The target is Activator of Hsp90 ATPase homologue 1/2-like C-terminal domain-containing protein, from bacteria.

Target sequence: MIKKEYHIFAPQTKVWDTLTNPKTIEAWGAVPAKMTDKKDFKFSLWGGSIHGTNLEVIPEKKLVREWYSDDDPETATKVTFTLTHKEGCTTLKLTHSGASSRNFDSIDKGWDDYYLGEIKKLLEKSN

Starting nanobody, numbered sequentially rather than by an antibody scheme: QWQLVESGGGLVQAGGSLRLSCTASGFNVRIKNAAWYRQTAGNEREWVAFIGDARFRVYAKSVKGRFTISRDNAKNTVYLQMNSLKPEDTAVYYCATRLDTDDDDFELHWGQGTPVTVSS

Predicted complex (target, then binder):
Amino acid sequence: MIKKEYHIFAPQTKVWDTLTNPKTIEAWGAVPAKMTDKKDFKFSLWGGSIHGTNLEVIPEKKLVREWYSDDDPETATKVTFTLTHKEGCTTLKLTHSGASSRNFDSIDKGWDDYYLGEIKKLLEKSN
Amino acid sequence: QWQLVESGGGLVQAGGSLRLSCTASGFNVRIKNAAWYRQTAGNEREWVAFIGDARFRVYAKSVKGRFTISRDNAKNTVYLQMNSLKPEDTAVYYCATRLDTDDDDFELHWGQGTPVTVSS
């Protein structure tokens, strides 16, 4: 299981927006994006290279997704984002379960290099 | 202070090839990531391809296997190699980039557009 914890100096609503609003998602680099904050929405990132379904949505607090990658298209995985906020800082926690051991290191690094790291950079650059 | 310039378009017969270029020039500017879009009259821009790091590339289904996106960081340039061109590839092609500058607002920047016409 992959686990990440990011501390982002931004309001919780803005961090939520980077996970759910396709305009903001494209701003940090997942082009093109189809996304909403609705349960059962079939999303795509990077033109479908990452895709899946919103399984659970608790606005601004929790997002659970069924998650597929074109590199391993028959392996359903599960990604959970949780947000908490204290004193001007949003803690974004990620868990990613079900990734094969073969792809673990590349997925783990990809979260930092192409996803979570880009979100943090976007939000803290515009502060 | 910086400029985004597209080139390489034109008229080509079906089955032919073209290479589009998108170059960022200016002081302390570097392409962070880029995409190509295309647009026909009366329609919205259609995504074609994306390149992040030199290893991370994605393609629209309509061009996969025929088009290749690449970059040369020393030249601050992104390329779209278009092979086996079809009349339905006729469009104005736009590069869309995020630039890494000292004052960058992390906004998506568009080129001027490069017409490509594929004749039968």
């Amino acid at each position: 299981m992959i686990k990440k914890e990011y501390h982002i100096f931004a309001p919780q609503t803005k961090v939520w927006d980077t996970l759910t609003n396709p305009k903001t998602i494209e701003a940090w680099g997942a082009v093109p994006a189809k996304m909403t904050d609705k349960k059962d929405f079939k999303f795509s990132l990077w033109g479908g290279s990452i895709h899946g379904t919103n399984l659970e949505v608790i606005p601004e607090k929790k997002l659970v997704r069924e998650w597929y990658s074109d590199d391993d298209p028959e392996t359903a995985t599960k990604v959970t984002f949780t947000l908490t906020h204290k004193e001007g800082c949003t803690t974004l926690k990620l868990t990613h379960s079900g990734a094969s051991s073969r792809n673990f290191d590349s997925i783990d690094k990809g979260w930092d290099d192409y996803y979570l790291g880009e979100i943090k950079k976007l939000l803290e650059k515009s502060n | 202070q910086w400029q985004l310039v597209e080139s390489g378009g034109g008229l080509v017969q079906a089955g032919g090839s073209l290479r589009l270029s998108c170059t960022a020039s200016g002081f302390n500017v570097r392409i962070k990531n880029a995409a190509w879009y295309r647009q026909t009259a009366g329609n919205e821009r259609e995504w074609v391809a994306f390149i992040g790091d030199a290893r991370f590339r994605v393609y629209a289904k309509s061009v996969k296997g025929r088009f290749t996106i690449s970059r040369d960081n020393a030249k601050n340039t992104v390329y779209l190699q278009m092979n086996s061109l079809k009349p339905e590839d006729t469009a104005v092609y736009y590069c869309a980039t995020r630039l890494d500058t000292d004052d960058d607002d992390f906004e998506l920047h568009w080129g001027q557009g490069t017409p490509v016409t594929v004749s039968s």

All structures and outcomes described here are computed predictions, not measurements.

What happens when V58G removes a side chain from the binder's CDR2 loop? Predicted binding is reduced, so the starting design remains the template, the best design so far. Val58 rests against the target's Trp46, and glycine cannot supply that hydrophobic surface. This may explain the loss, although the variant has no reliable pose to confirm it.

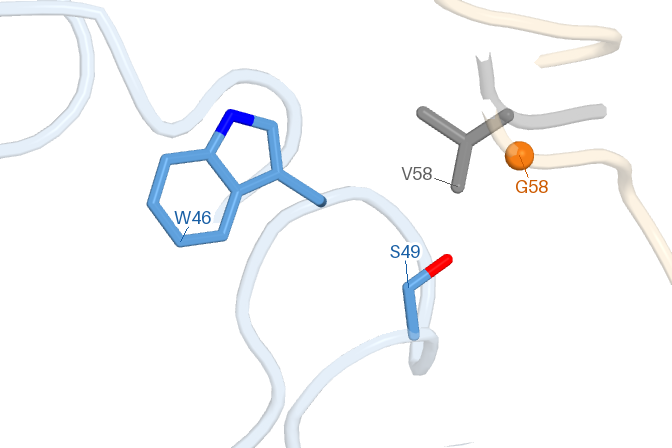
V58G beside target Trp46 and Ser49, with the old side chain in gray, the new residue in orange and target residues in blue. In every panel, a dashed line is a polar contact in that particular model; some don't hold up in repeat predictions, and the text doesn't count them.

How does the binder fare with R98L, D104G and F106T together in CDR3? Computed binding goes down. In the template, Arg98 hydrogen-bonds to the backbone of target Glu26 and Ala27, Asp104 grazes target Lys125, and Phe106 leans on target Leu122. The variant's placement is uncertain, and no single mutation can take the blame.

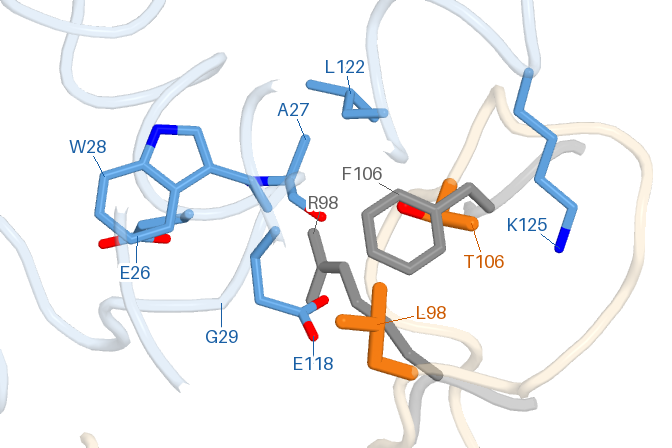
R98L and F106T laid onto the template's pose, near target Glu26, Ala27, Leu122 and Lys125.

Does T101D, which adds a negative charge to CDR3, make a difference? It is predicted to be damaging. The binder's Thr101 only brushes target Lys125, and the aspartate cannot be placed with confidence, so the contacts do not explain this result.

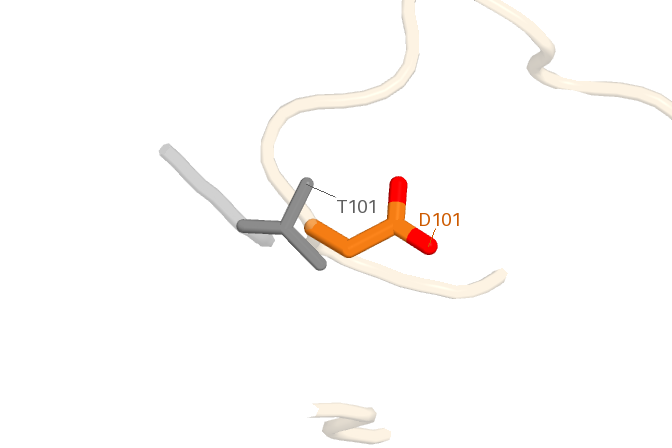
T101D, with no target residue close enough to be drawn.

What if K32N takes a positive charge out of CDR1? The modelled interaction gets weaker. The binder's Lys32 forms a salt bridge with target Glu118 while sitting near the like charge of target Lys121. No dependable pose emerges for the neutral asparagine, but the result suggests that the attraction outweighs the repulsion.

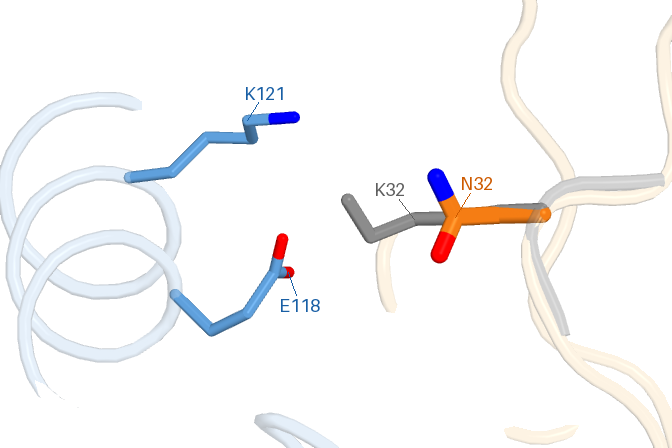
K32N laid onto the template's pose, with target Glu118 and Lys121.

What comes of combining D53Y and V58W in CDR2 with F106V in CDR3? The result is a predicted loss. The binder's Asp53, Val58 and Phe106 lie against target Tyr114, Trp46 and Leu122, respectively. The larger rings may crowd CDR2, or valine may fall short in CDR3, but this variant has no clear pose and does not separate those possibilities.

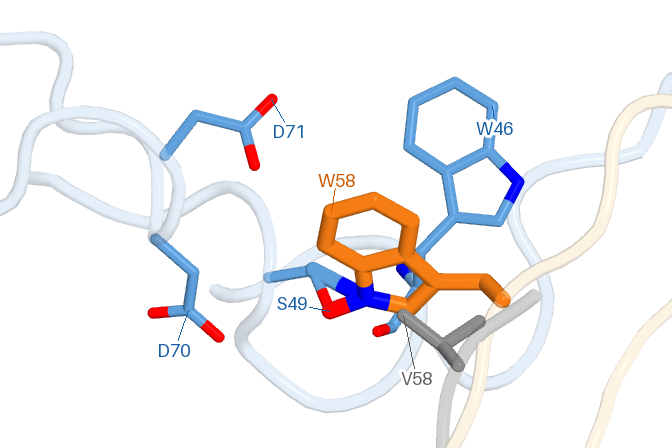
V58W with target Trp46, Ser49, Asp70 and Asp71.

What does R98M do on its own? Predicted binding is reduced. Methionine is long and flexible, but its side chain cannot donate the hydrogen bonds that the binder's Arg98 makes to the backbone of target Glu26 and Ala27. Their loss is a plausible cause, consistent with the earlier leucine variant, though the new geometry is unresolved.

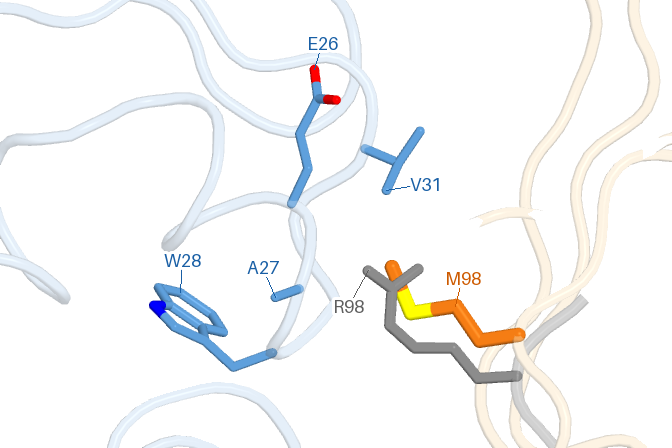
R98M with target Glu26, Ala27, Trp28 and Val31.

And F56Y, which adds just a hydroxyl to a CDR2 ring? Computed binding goes down, and the starting design is still the template. The binder's Phe56 sits against target Trp46. A polar group may be costly to bury there, but the tyrosine's position is too uncertain to tell.

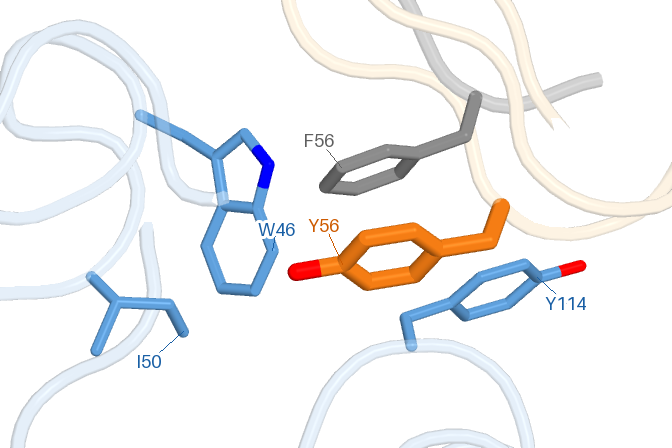
F56Y with target Trp46, Ile50 and Tyr114.

What follows when G52Y puts a large side chain into CDR2? Predicted binding is improved, and this variant becomes the template. Gly52 has no consistent contact, whereas Tyr52 lies against target Tyr114 and Glu118 and hydrogen-bonds to the latter. The binder's Arg55 also gains a salt bridge with target Asp113. The ring appears to fill unused space at the interface.

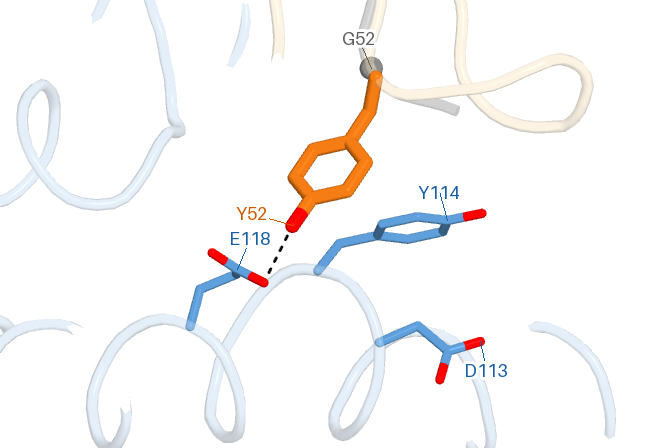
G52Y with target Asp113, Tyr114 and Glu118.

How much does it matter if D53E lengthens the neighboring acid by one carbon? It brings a large predicted loss. In the template, Asp53 both touches target Tyr114 and hydrogen-bonds to it, while the glutamate variant finds no trustworthy pose. Because the charge is the same, reach and shape are probably what count here.

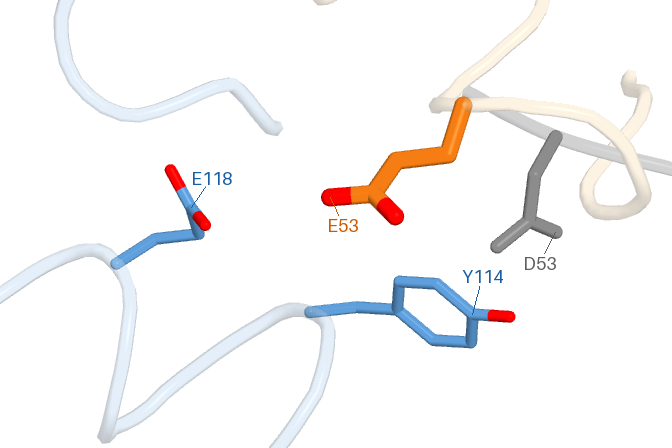
D53E laid onto the template's pose, with target Tyr114 and Glu118.

Where do Y52N, R55I and R98F lead together? The modelled interaction gets weaker. The binder's Asn52 merely skims target Tyr114, and Ile55 gives up arginine's salt bridge to target Asp113 and hydrogen bond to Tyr114. Its Phe98 meets target Glu26 and Ala27 without bonding to their backbone.

Elsewhere, binder Lys32 loses its bridge to target Glu118, and binder Asp53 leaves Tyr114 to pair with target Lys121, close to the like-charged Glu118. The lost polar contacts probably contribute, but no mutation is isolated.

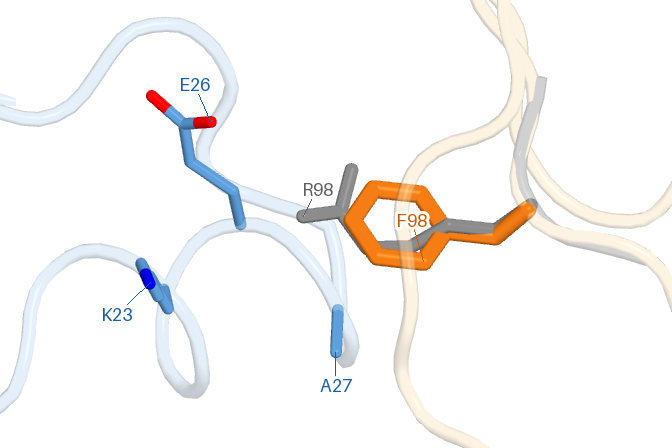
R98F with target Lys23, Glu26 and Ala27, the old binder laid onto the new pose.

What is the effect of F50E, which trades a CDR2 ring for an acid? Computed binding goes up, and the mutation joins G52Y in the template. Phe50 presses on target Val31 and Trp46, whereas Glu50 only lightly touches these and target Gly29 and Pro32.

The binder's Tyr52 leaves target Glu118 and hydrogen-bonds to the Gly29 backbone, while its framework Trp47 takes over from Val58 against target Trp46. The glutamate's own contacts do not explain the gain, which may come from this rearrangement.

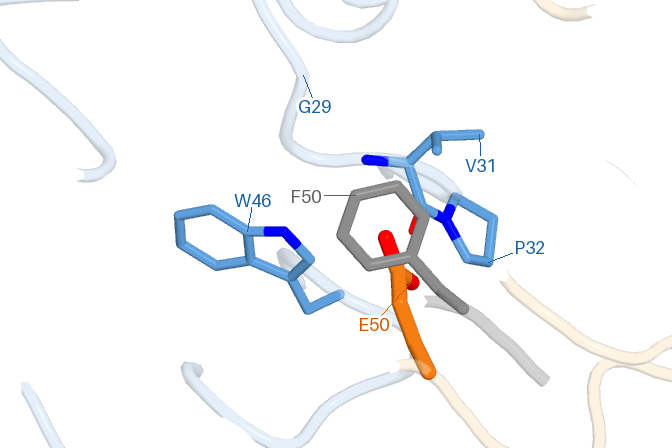
F50E with target Gly29, Val31, Pro32 and Trp46.

How does this template respond to N33F in CDR1? The mutation is predicted to be damaging. Asn33 makes slight contact with target Gly29, but the variant adopts a different pose, with Phe33 against target Glu87 and Gly88. This suggests that, with these neighbors, the ring is not readily accommodated at the original site.

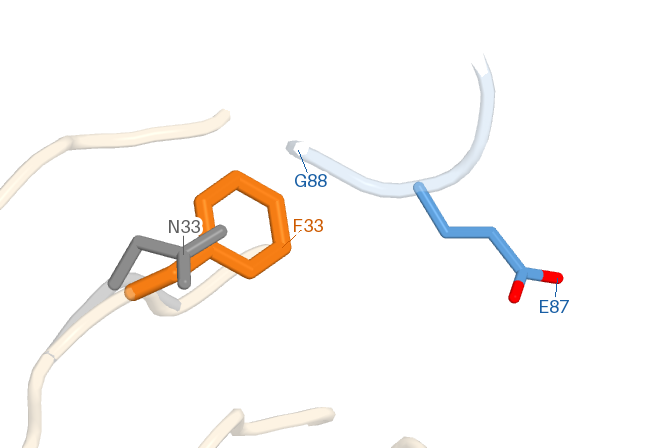
N33F with target Glu87 and Gly88, the old binder laid onto the new pose.

What about F106V, this time alone? Predicted binding is reduced. The binder's Phe106 spreads across target Lys121, Leu122 and Lys125, while valine keeps no steady contact. A new salt bridge from binder Asp100 to target Lys121 apparently does not make up for the ring's reach.

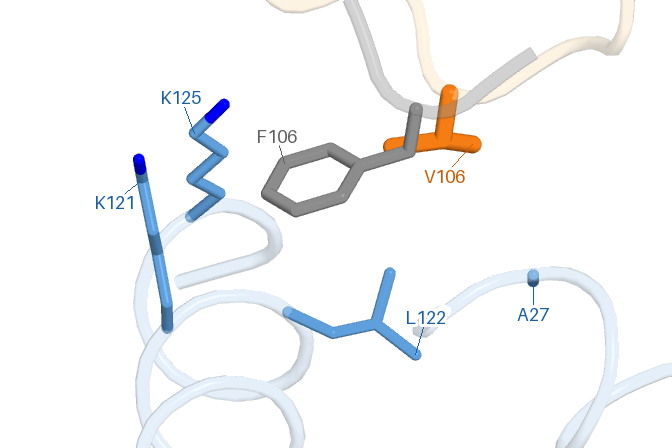
F106V with target Ala27, Lys121, Leu122 and Lys125.

What if Y52K, V58A and F106Y arrive together? Computed binding falls sharply. The template's Tyr52 hydrogen-bonds to target Trp46 and the Gly29 backbone, and nestles against target Trp46 and Tyr114. Its Val58 meets target Ser49, and its Phe106 covers the target helix around Leu122. Losing the well-connected Tyr52 is a reasonable suspect, but the variant has no settled pose and the other mutations may contribute.

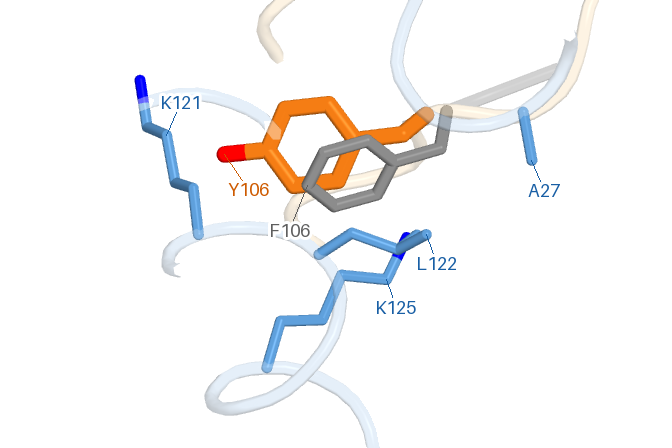
F106Y with target Ala27, Lys121, Leu122 and Lys125.

How do N33F, E50F and D103G behave in combination? They give a large predicted gain, and all are carried forward. The pose shifts, and where Asn33 only grazes target Gly29, Phe33 lies across target Ala27, Trp28, Gly29 and Val31. The restored Phe50 replaces glutamate's light touches with firm contact on target Gly29, Val31 and Trp46. Binder position 103 stays peripheral, brushing target Leu122 instead of Lys125.

The binder's Tyr37 now reaches target Val31, and its Val58 returns to target Trp46 as its Trp47 leaves that residue. Binder Tyr52 gives up its hydrogen bonds to Gly29 and Trp46 and again meets target Glu118. Since N33F alone is a predicted loss, its effect seems to depend on context. Phe33 and Phe50 may form a joint hydrophobic surface, though a contribution from D103G cannot be excluded.

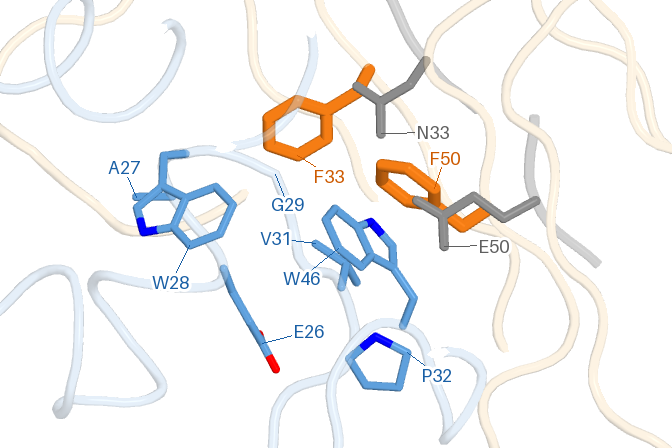
N33F and E50F with target residues including Ala27, Trp28, Gly29, Val31 and Trp46.

This variant is the best overall, with predicted binding greatly improved over the start. It differs from the starting nanobody by N33F, G52Y and D103G.

Final sequence: QWQLVESGGGLVQAGGSLRLSCTASGFNVRIKFAAWYRQTAGNEREWVAFIYDARFRVYAKSVKGRFTISRDNAKNTVYLQMNSLKPEDTAVYYCATRLDTDGDDFELHWGQGTPVTVSS

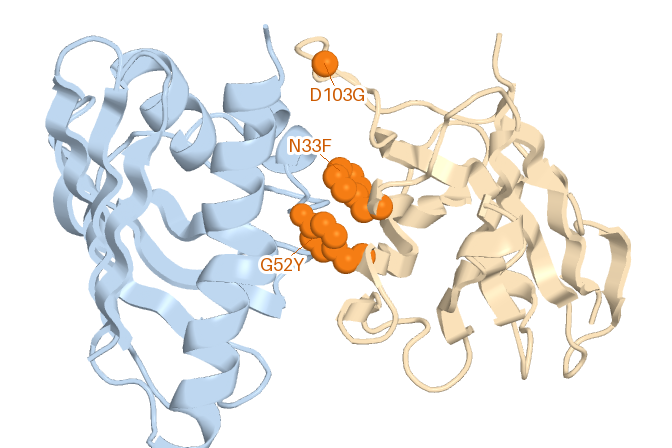
The whole final complex, with the target in pale blue, the binder in pale orange and side chains that differ from the start as orange spheres.

Against this target, the predictions favor a broad aromatic face over target Ala27 to Pro32 and Trp46, supplied by the binder's Phe33, Tyr37, Trp47, Phe50 and Phe56, with the compact Val58 alongside. They also favor tyrosine at binder position 52, against target Tyr114 and Glu118, and phenylalanine at 106, which ends up against target Thr24, Ala27 and Leu122.

Around these rings, the favored polar side chains are specific: binder Lys32 to pair with target Glu118, the short Asp53 to hydrogen-bond to target Tyr114, and Arg98 to reach the backbone of target Ala27. The final model adds a salt bridge from binder Glu107 to target Lys23, which no variant tests.

The predictions argue against stripping back binder positions 58 or 106, neutralizing 32 or 98, lengthening 53, adding a hydroxyl at 56 or placing an acid at 101. Positions 33 and 50 are best judged together: glutamate at 50 is favored beside Asn33, while Phe33 appears in a predicted gain only alongside Phe50 and Gly103.